# Nanobody mutants against a YlxR domain-containing protein

Target, a YlxR domain-containing protein: MAKKTRKVPLRKCIITNEMKPKQSLIRIVKTKEGDVFVDPTGKKNGRGAYVSVDHTIVEKAEKSRAIERHFQVDDIQQVYQDLLKVVKGESIE

Starting nanobody, numbered sequentially along the chain: QLQLVESGGGLVQAGGSMRLSCAASRNTYGLVIGWHRQAPGKQRELVAKILLRLKDYADSVKGRFTISRDNTKNTVYLQMNSLKVEDTAVYYCAAYISYKEETYWGQGTQVTVSS

A model of the two together, with the target as the first chain:
Amino acid sequence: MAKKTRKVPLRKCIITNEMKPKQSLIRIVKTKEGDVFVDPTGKKNGRGAYVSVDHTIVEKAEKSRAIERHFQVDDIQQVYQDLLKVVKGESIE
Amino acid sequence: QLQLVESGGGLVQAGGSMRLSCAASRNTYGLVIGWHRQAPGKQRELVAKILLRLKDYADSVKGRFTISRDNTKNTVYLQMNSLKVEDTAVYYCAAYISYKEETYWGQGTQVTVSS
Repeated sequence: MAKKTRKVPLRKCIITNEMKPKQSLIRIVKTKEGDVFVDPTGKKNGRGAYVSVDHTIVEKAEKSRAIERHFQVDDIQQVYQDLLKVVKGESIE
Repeated sequence: QLQLVESGGGLVQAGGSMRLSCAASRNTYGLVIGWHRQAPGKQRELVAKILLRLKDYADSVKGRFTISRDNTKNTVYLQMNSLKVEDTAVYYCAAYISYKEETYWGQGTQVTVSS
């Protein structure tokens, strides 16, 4: 049985409100310029939000426009498509 | 569909080091990738896994083994240090795709640690 790393910070999935290690969550970042994108490195500058690696959760987020509400932005369909690719194990280029 | 090919195994003396590679036929970033091993007469066991940036290890290898990922090469590595005779096994790379509820396995690579 593998043990968890004790010092891994937790973050809330903005869809489920469940707390998980942030390294196990997909980070979405909003930059100061207002751009919103999936951040695979976890290190891009900006305000972060976190989403579970789960196809059903991502579909729910898209239908409810949860990310738009969270960041107060519009027109981010590419972000949802990139999230879907991540949970399916596809490239997001 | 998804193909995994392990390499890097062989014979090494106890206390030595060895790096295994798992080459995937496509990007694995959103997948759970694990290294498993099966010693003669034993059940296959999880040794290490990686999901996004999160890494976990079995207690028996913690501190000695390191899993890593190079997304530009679609390759996951297992760096094995301070090897023990008990680490002798066939090592398998596995990918779990939760969307499909499917696990894909490589064919394995033999690691033999001699005293």

All structures and binding outcomes here were predicted by computation, and none was measured.

## L51F

Leu51, in the binder's CDR2, only grazed target Gln23. The mutant scored far below the starting design, which remained the baseline. No reliable complex was modelled, but the phenyl ring may have been too bulky for this position.

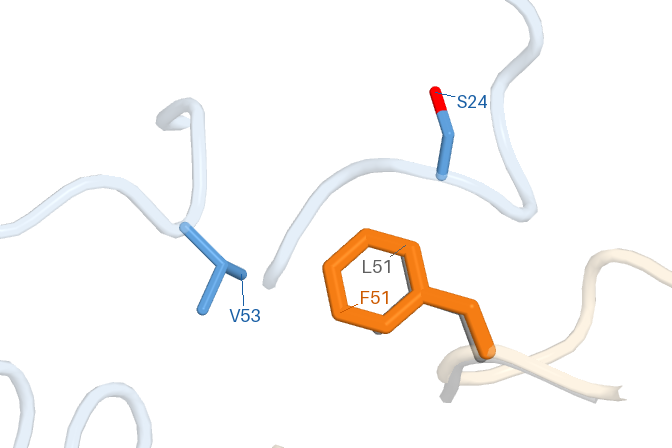
L51F, with the old side chain in gray, the new one in orange, and target Ser24 and Val53 in blue. Dashes in these pictures mark polar contacts in a single prediction; the text follows the consensus of the predictions, so the two can differ.

## R26D/L52F/Y57K

In the binder, Arg26 of CDR1 hydrogen-bonded to the target's Gly89 backbone, Leu52 of CDR2 nestled against target Ser24, Leu25, Ile26 and Val53, and Tyr57 had no lasting contact. Computed binding went down sharply. The mutant's placement was uncertain. Phenylalanine may have crowded the site that held leucine, though the charge changes could also have contributed.

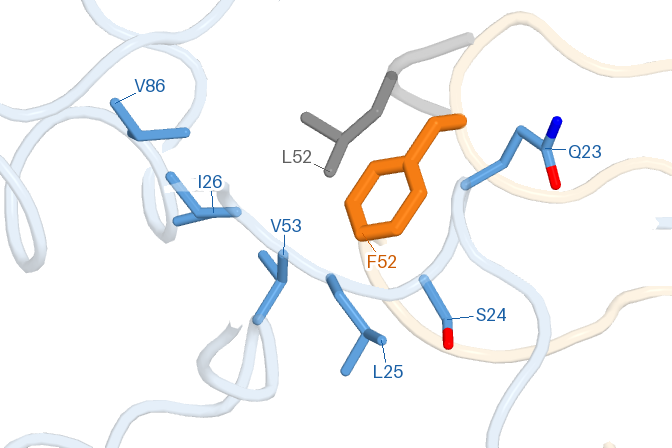
L52F among target Ser24, Leu25, Ile26 and Val53.

## Y29V

The binder's CDR1 Tyr29 lay against target Pro40 and Val86 and hydrogen-bonded to the Pro40 backbone. The mutation was computed to be strongly unfavorable. No dependable binding mode emerged, and the short, branched valine probably could not cover the nonpolar surface that the ring had spanned.

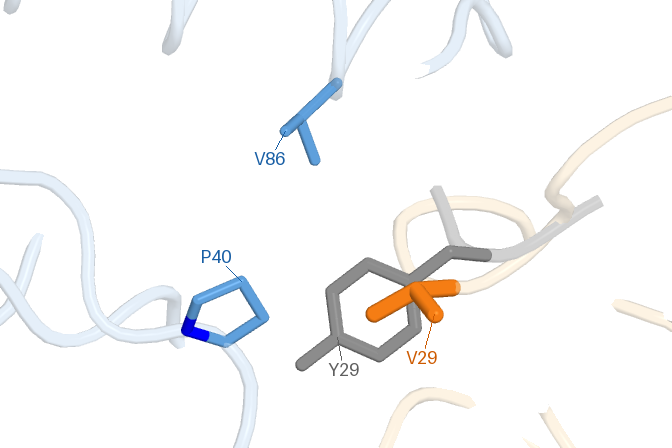
Y29V beside target Pro40 and Val86.

## R53K/K55T/Y99S

Binder Arg53, in CDR2, hydrogen-bonded to the target backbone at Lys22 and Leu25 and paired its own backbone with target Gln23. Binder Lys55 had no stable partner, while Tyr99 in CDR3 rested on target His55 and Lys88. The mutant scored below the baseline. Its contacts could not be established. Losing arginine's branched hydrogen-bonding head or tyrosine's ring could each have been responsible.

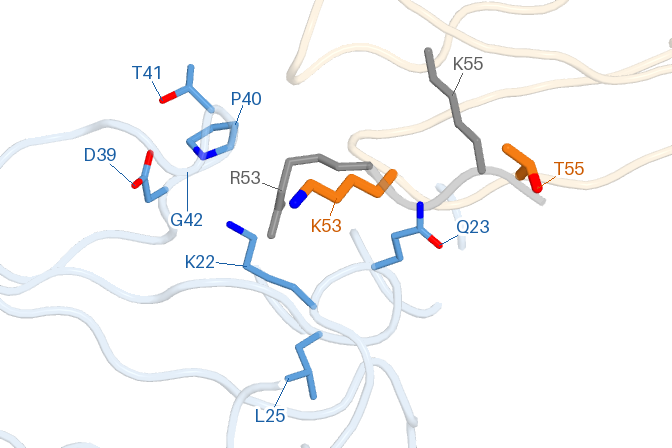
R53K and K55T, shown with target Lys22, Gln23 and Leu25.

## G30L/S98M/Y99H

The binder's CDR1 Gly30 brushed target Val53 and Val86. In CDR3, Ser98 made no persistent contact and Tyr99 met target His55 and Lys88. Computed binding went down steeply, and the complex was poorly defined. There may have been no room for leucine at position 30, although the CDR3 mutations confounded that reading.

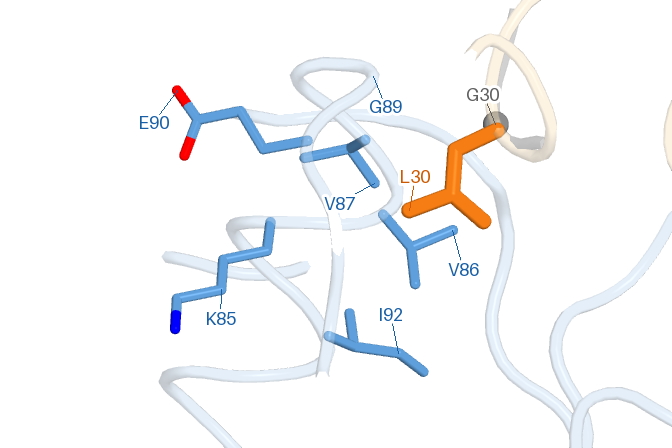
G30L laid onto the baseline pose, near target Val86, Val87 and Gly89.

## L31Y/R53V/K55T

Binder Leu31, in CDR1, touched target Gly89. Binder Arg53 held the target backbone at Lys22, Gln23 and Leu25, while nearby Lys55 was unengaged. This combination scored far below the baseline and gave no trustworthy structure. Valine's inability to form arginine's side-chain hydrogen bonds was one plausible cause.

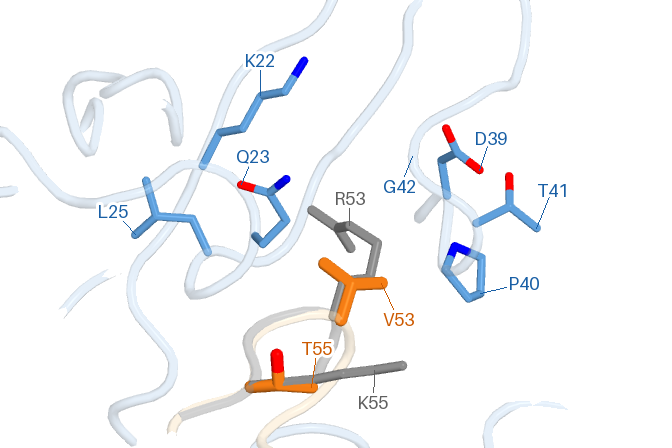
R53V and K55T superimposed on the baseline pose, with target Lys22, Gln23 and Leu25.

## L52V

Binder Leu52 sat among target Ser24, Leu25, Ile26 and Val53. Shortening it was computed to be unfavorable. The new contacts were unresolved, but valine likely reached less far into this largely hydrophobic patch. Nonpolar character alone did not seem to be enough.

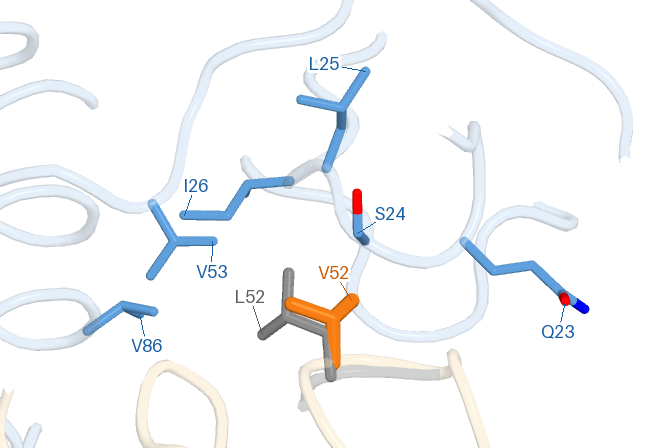
L52V with target Ser24, Leu25, Ile26 and Val53.

## L31Q/Y57D/Y99D

On the binder, Leu31 met target Gly89, Tyr57 had no regular partner, and Tyr99 leaned on target His55 and Lys88. Computed binding went down by a wide margin. The mutant could not be placed with confidence. Putting polar groups at both packing positions may have removed too much nonpolar surface.

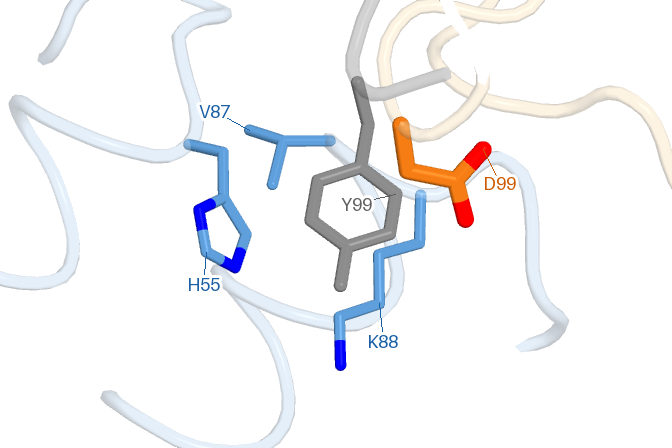
Y99D overlaid on the baseline pose, beside target His55, Val87 and Lys88.

## K55P

The binder's CDR2 Lys55 made no sustained contact with the target. The mutant scored above the baseline, and K55P was carried forward. Pro55 had no lasting contact either, but binder Leu51 now reached target Val53 and binder Leu54 reached target Pro21. Proline restricts the backbone, so it may have held the loop in a shape that presented its neighbors better.

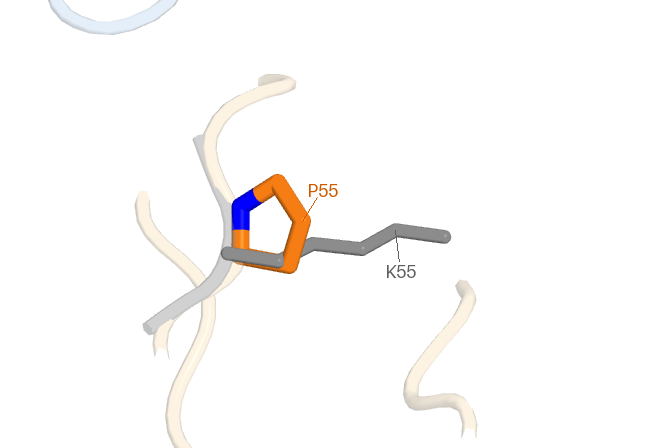
K55P, with no target residue near enough to be drawn.

## Y29F/L31Y/E101K

Binder Tyr29 contacted target Pro40 and Val86, with a hydrogen bond to the Pro40 backbone. Binder Leu31 touched target Gly89, and Glu101 in CDR3 had no steady partner. The set was computed to be strongly favorable, and all three mutations entered the baseline.

Phe29 kept the packing without the hydrogen bond, Tyr31 lay on target Gly89, and Lys101 stayed unengaged. Binder Arg53 gained contact with target Thr41 and binder Ile97 with target Val87, while Leu51 lost target Val53. A flat ring may suit the exposed backbone of a glycine, but this mutant did not separate the contributions.

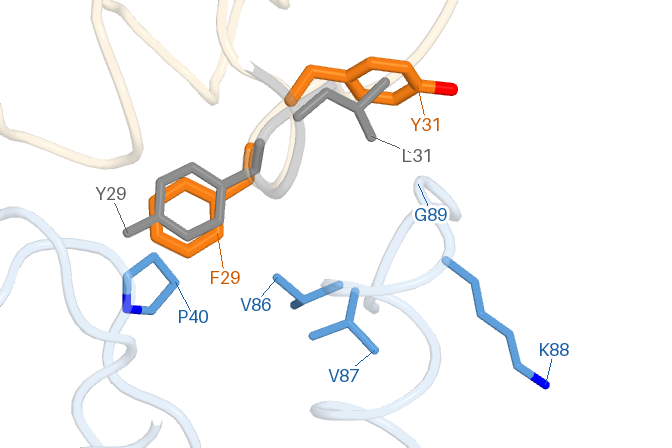
Y29F and L31Y with target Pro40, Val86 and Gly89.

## F29Y

Binder Phe29 rested against target Pro40 and Val86. With the hydroxyl restored, computed binding went down. Tyr29 kept that packing and regained the hydrogen bond to the Pro40 backbone, but binder Arg53 lost target Thr41. The bond may not have repaid the cost of stripping water from the hydroxyl.

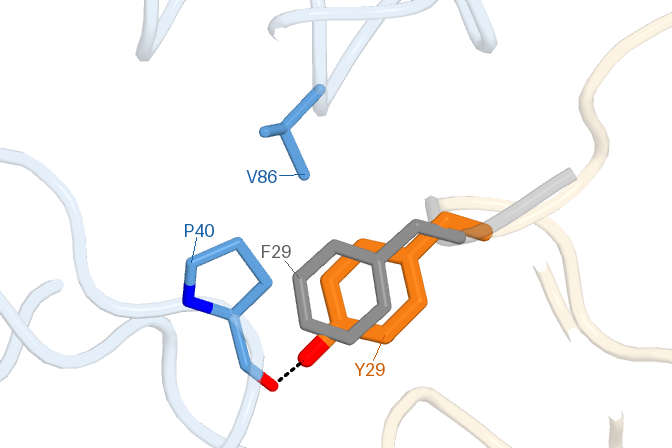
F29Y next to target Pro40 and Val86.

## N27T/F29Y/Y31Q

In the binder's CDR1, Asn27 touched target Ser91, Phe29 met target Pro40 and Val86, and Tyr31 covered target Gly89. The mutant scored far below the baseline.

Thr27 added target Glu90, Tyr29 bonded to the Pro40 backbone but left Val86, and Gln31 bonded to the target backbone at Val86 and Val87 while still touching Gly89. Binder Arg53 and Ile97 lost target Thr41 and Val87, respectively. The added hydrogen bonds apparently did not make up for the lost packing.

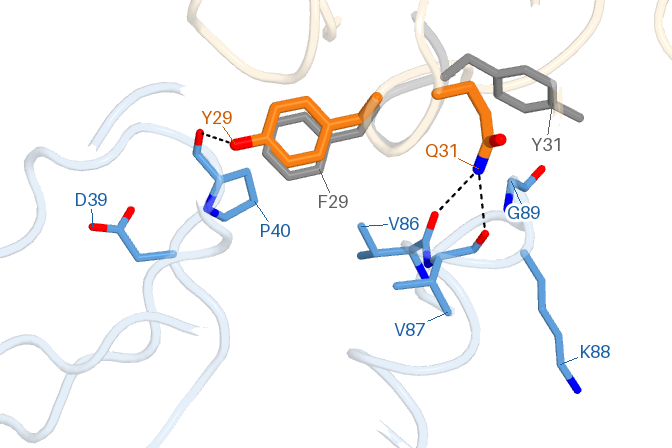
F29Y and Y31Q with target Pro40, Val86, Val87 and Gly89.

## F29W/Y31N/I97T

The binder's Phe29 contacted target Pro40 and Val86, its Tyr31 target Gly89, and its CDR3 Ile97 target Val87 and Lys88. These mutations were computed to be highly unfavorable. Trp29 kept Pro40 but exchanged Val86 for target Thr41, Asn31 traded packing for a hydrogen bond to the Gly89 backbone, and Thr97 only skimmed Lys88 and Gly89. Together they probably left the target's valines too poorly covered.

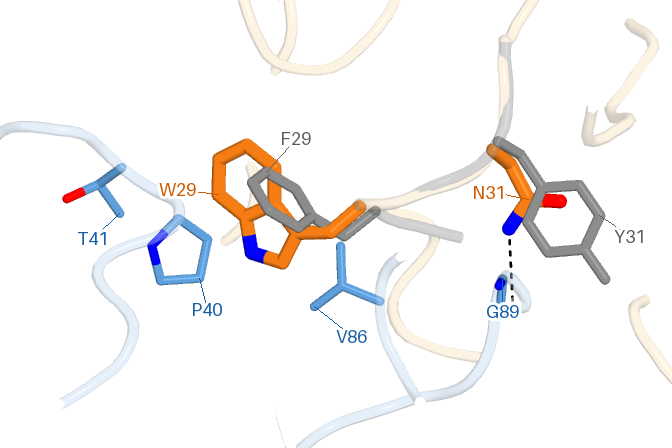
F29W and Y31N with target Pro40, Thr41, Val86 and Gly89.

## R26Q/N27W/F29Y

Binder Arg26 by now only grazed target Gly89, while binder Asn27 touched target Ser91 and Phe29 lay on target Pro40 and Val86. Computed binding went up, and this mutant became the baseline.

Gln26 hydrogen-bonded to the Gly89 backbone, and Trp27 spread across target Pro40, Val86, Glu90, Ser91 and Ile92. Tyr29 gave up Val86 and bonded to the Pro40 backbone, to which binder Arg53 lost a hydrogen bond. Since F29Y alone had been unfavorable, the broad indole of Trp27 was a likely source of the gain, though it was not tested separately.

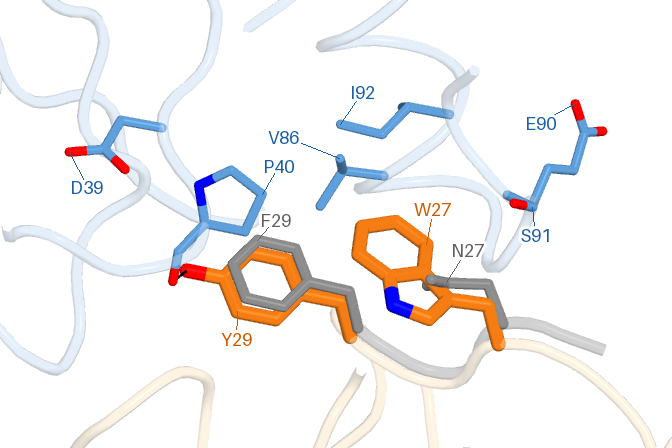
N27W and F29Y with target Pro40, Val86, Glu90, Ser91 and Ile92.

## Y99F

Binder Tyr99 leaned against target His55 and Lys88. The mutant scored about level with the baseline, so tyrosine was retained. Phe99 made the same contacts, suggesting that the hydroxyl added little.

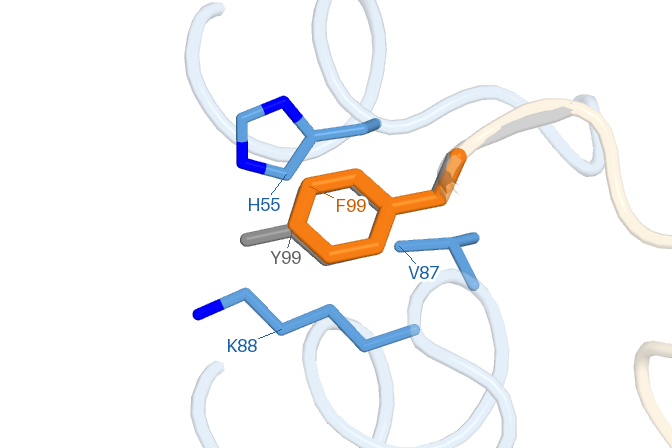
Y99F beside target His55 and Lys88.

## Y99D

The ring of binder Tyr99, which spanned target His55 and Lys88, was replaced by a carboxylate. Computed binding went down sharply. Asp99 touched and hydrogen-bonded to His55 but lost Lys88, despite their opposite charges. This site appeared to reward a broad ring more than charge complementarity.

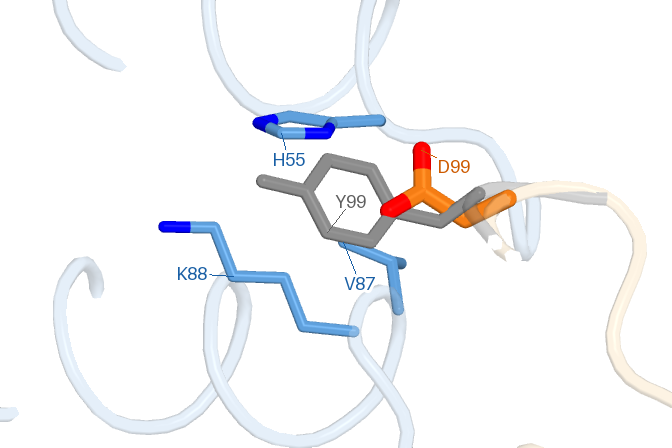
Y99D with target His55, Val87 and Lys88.

## R53T

Binder Arg53 hydrogen-bonded to the target backbone at Lys22, Gln23 and Leu25 and lay along target Gln23 and Gly42. The mutation was computed to be strongly unfavorable. Thr53 held on to Gln23 alone, and binder Leu54 lost its backbone bond to that residue. Threonine was probably too short to reach the carbonyls that anchored CDR2.

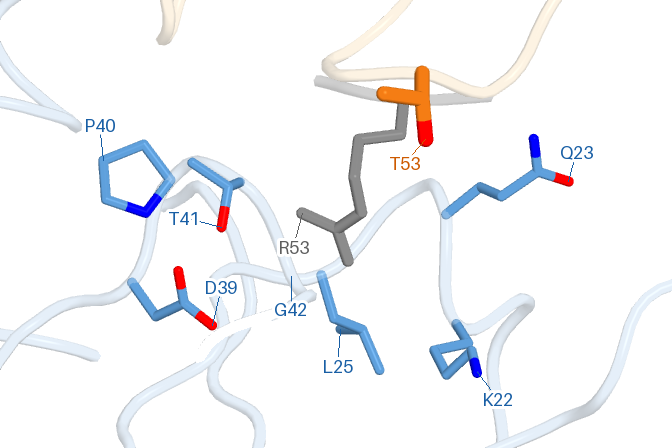
R53T with target Lys22, Gln23, Leu25 and Gly42.

## G30W

Binder Gly30 made only glancing contact with target Val53 and Val86. The mutant scored far below the baseline, and no reliable arrangement was found. As suspected for leucine earlier, a bulky side chain probably could not fit where CDR1 passed close to the target.

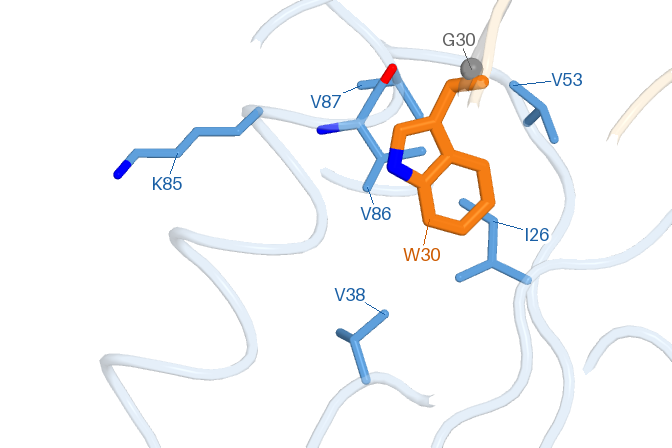
G30W laid onto the baseline pose, among target Ile26, Val38, Val53 and Val86.

## L52A/P55K/Y99D

Binder Leu52 occupied the patch formed by target Ser24, Leu25, Ile26 and Val53. Binder Pro55 had no stable contact, and Tyr99 met target His55 and Lys88. Computed binding went down greatly, leaving the contacts undefined. Each mutation could have contributed, since a shorter residue at 52, lysine at 55 and aspartate at 99 had each fared worse in single comparisons.

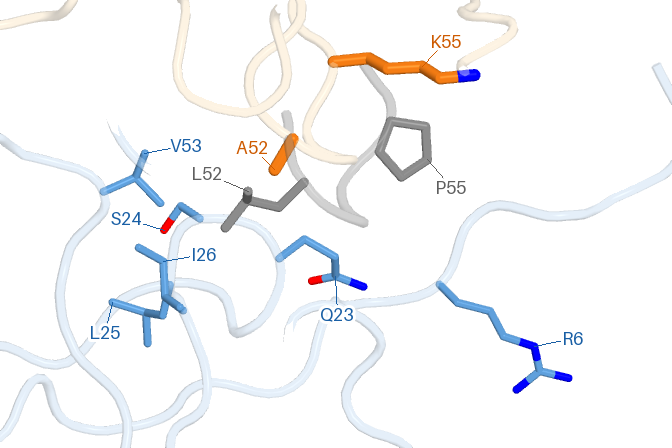
L52A and P55K with target Ser24, Leu25, Ile26 and Val53.

## The best design and what the predictions favored

The best design carried R26Q/N27W/L31Y/K55P/E101K, with position 29 back at tyrosine. It scored far above the start, and its interface was predicted with confidence.

Final sequence: QLQLVESGGGLVQAGGSMRLSCAASQWTYGYVIGWHRQAPGKQRELVAKILLRLPDYADSVKGRFTISRDNTKNTVYLQMNSLKVEDTAVYYCAAYISYKKETYWGQGTQVTVSS

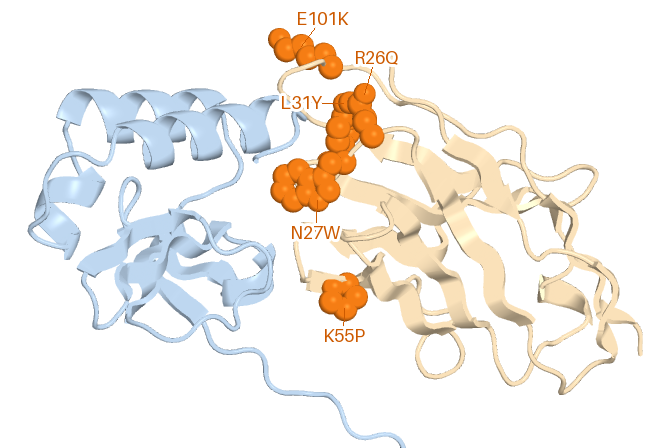
The whole final complex, with the target in pale blue, the binder in pale orange, and side chains that differ from the start as orange spheres.

In the binder's CDR2, the predictions favored a leucine-sized side chain at 52 against target Leu25, Ile26 and Val53, and arginine at 53 to reach the target backbone at Lys22 and Leu25. Binder Leu54 paired its backbone with target Gln23, and proline at 55 helped without a steady contact of its own.

In CDR1 and CDR3, they favored broad nonpolar cover of target Pro40 and the stretch from Val86 to Ile92. The best binder supplied this with Trp27, Tyr29, Tyr31 and Ile97, while its Gln26 bonded to the target's Gly89 backbone. Of these positions only 29 was varied alone, and there phenylalanine scored above tyrosine before Trp27 was present. At binder position 99, either tyrosine or phenylalanine suited target His55 and Lys88.

The predictions disfavored bulk at binder positions 30 and 51 and shorter side chains at 29, 52, 53 and 99. They also disfavored mutants that traded packing groups for small polar ones, even when new hydrogen bonds formed.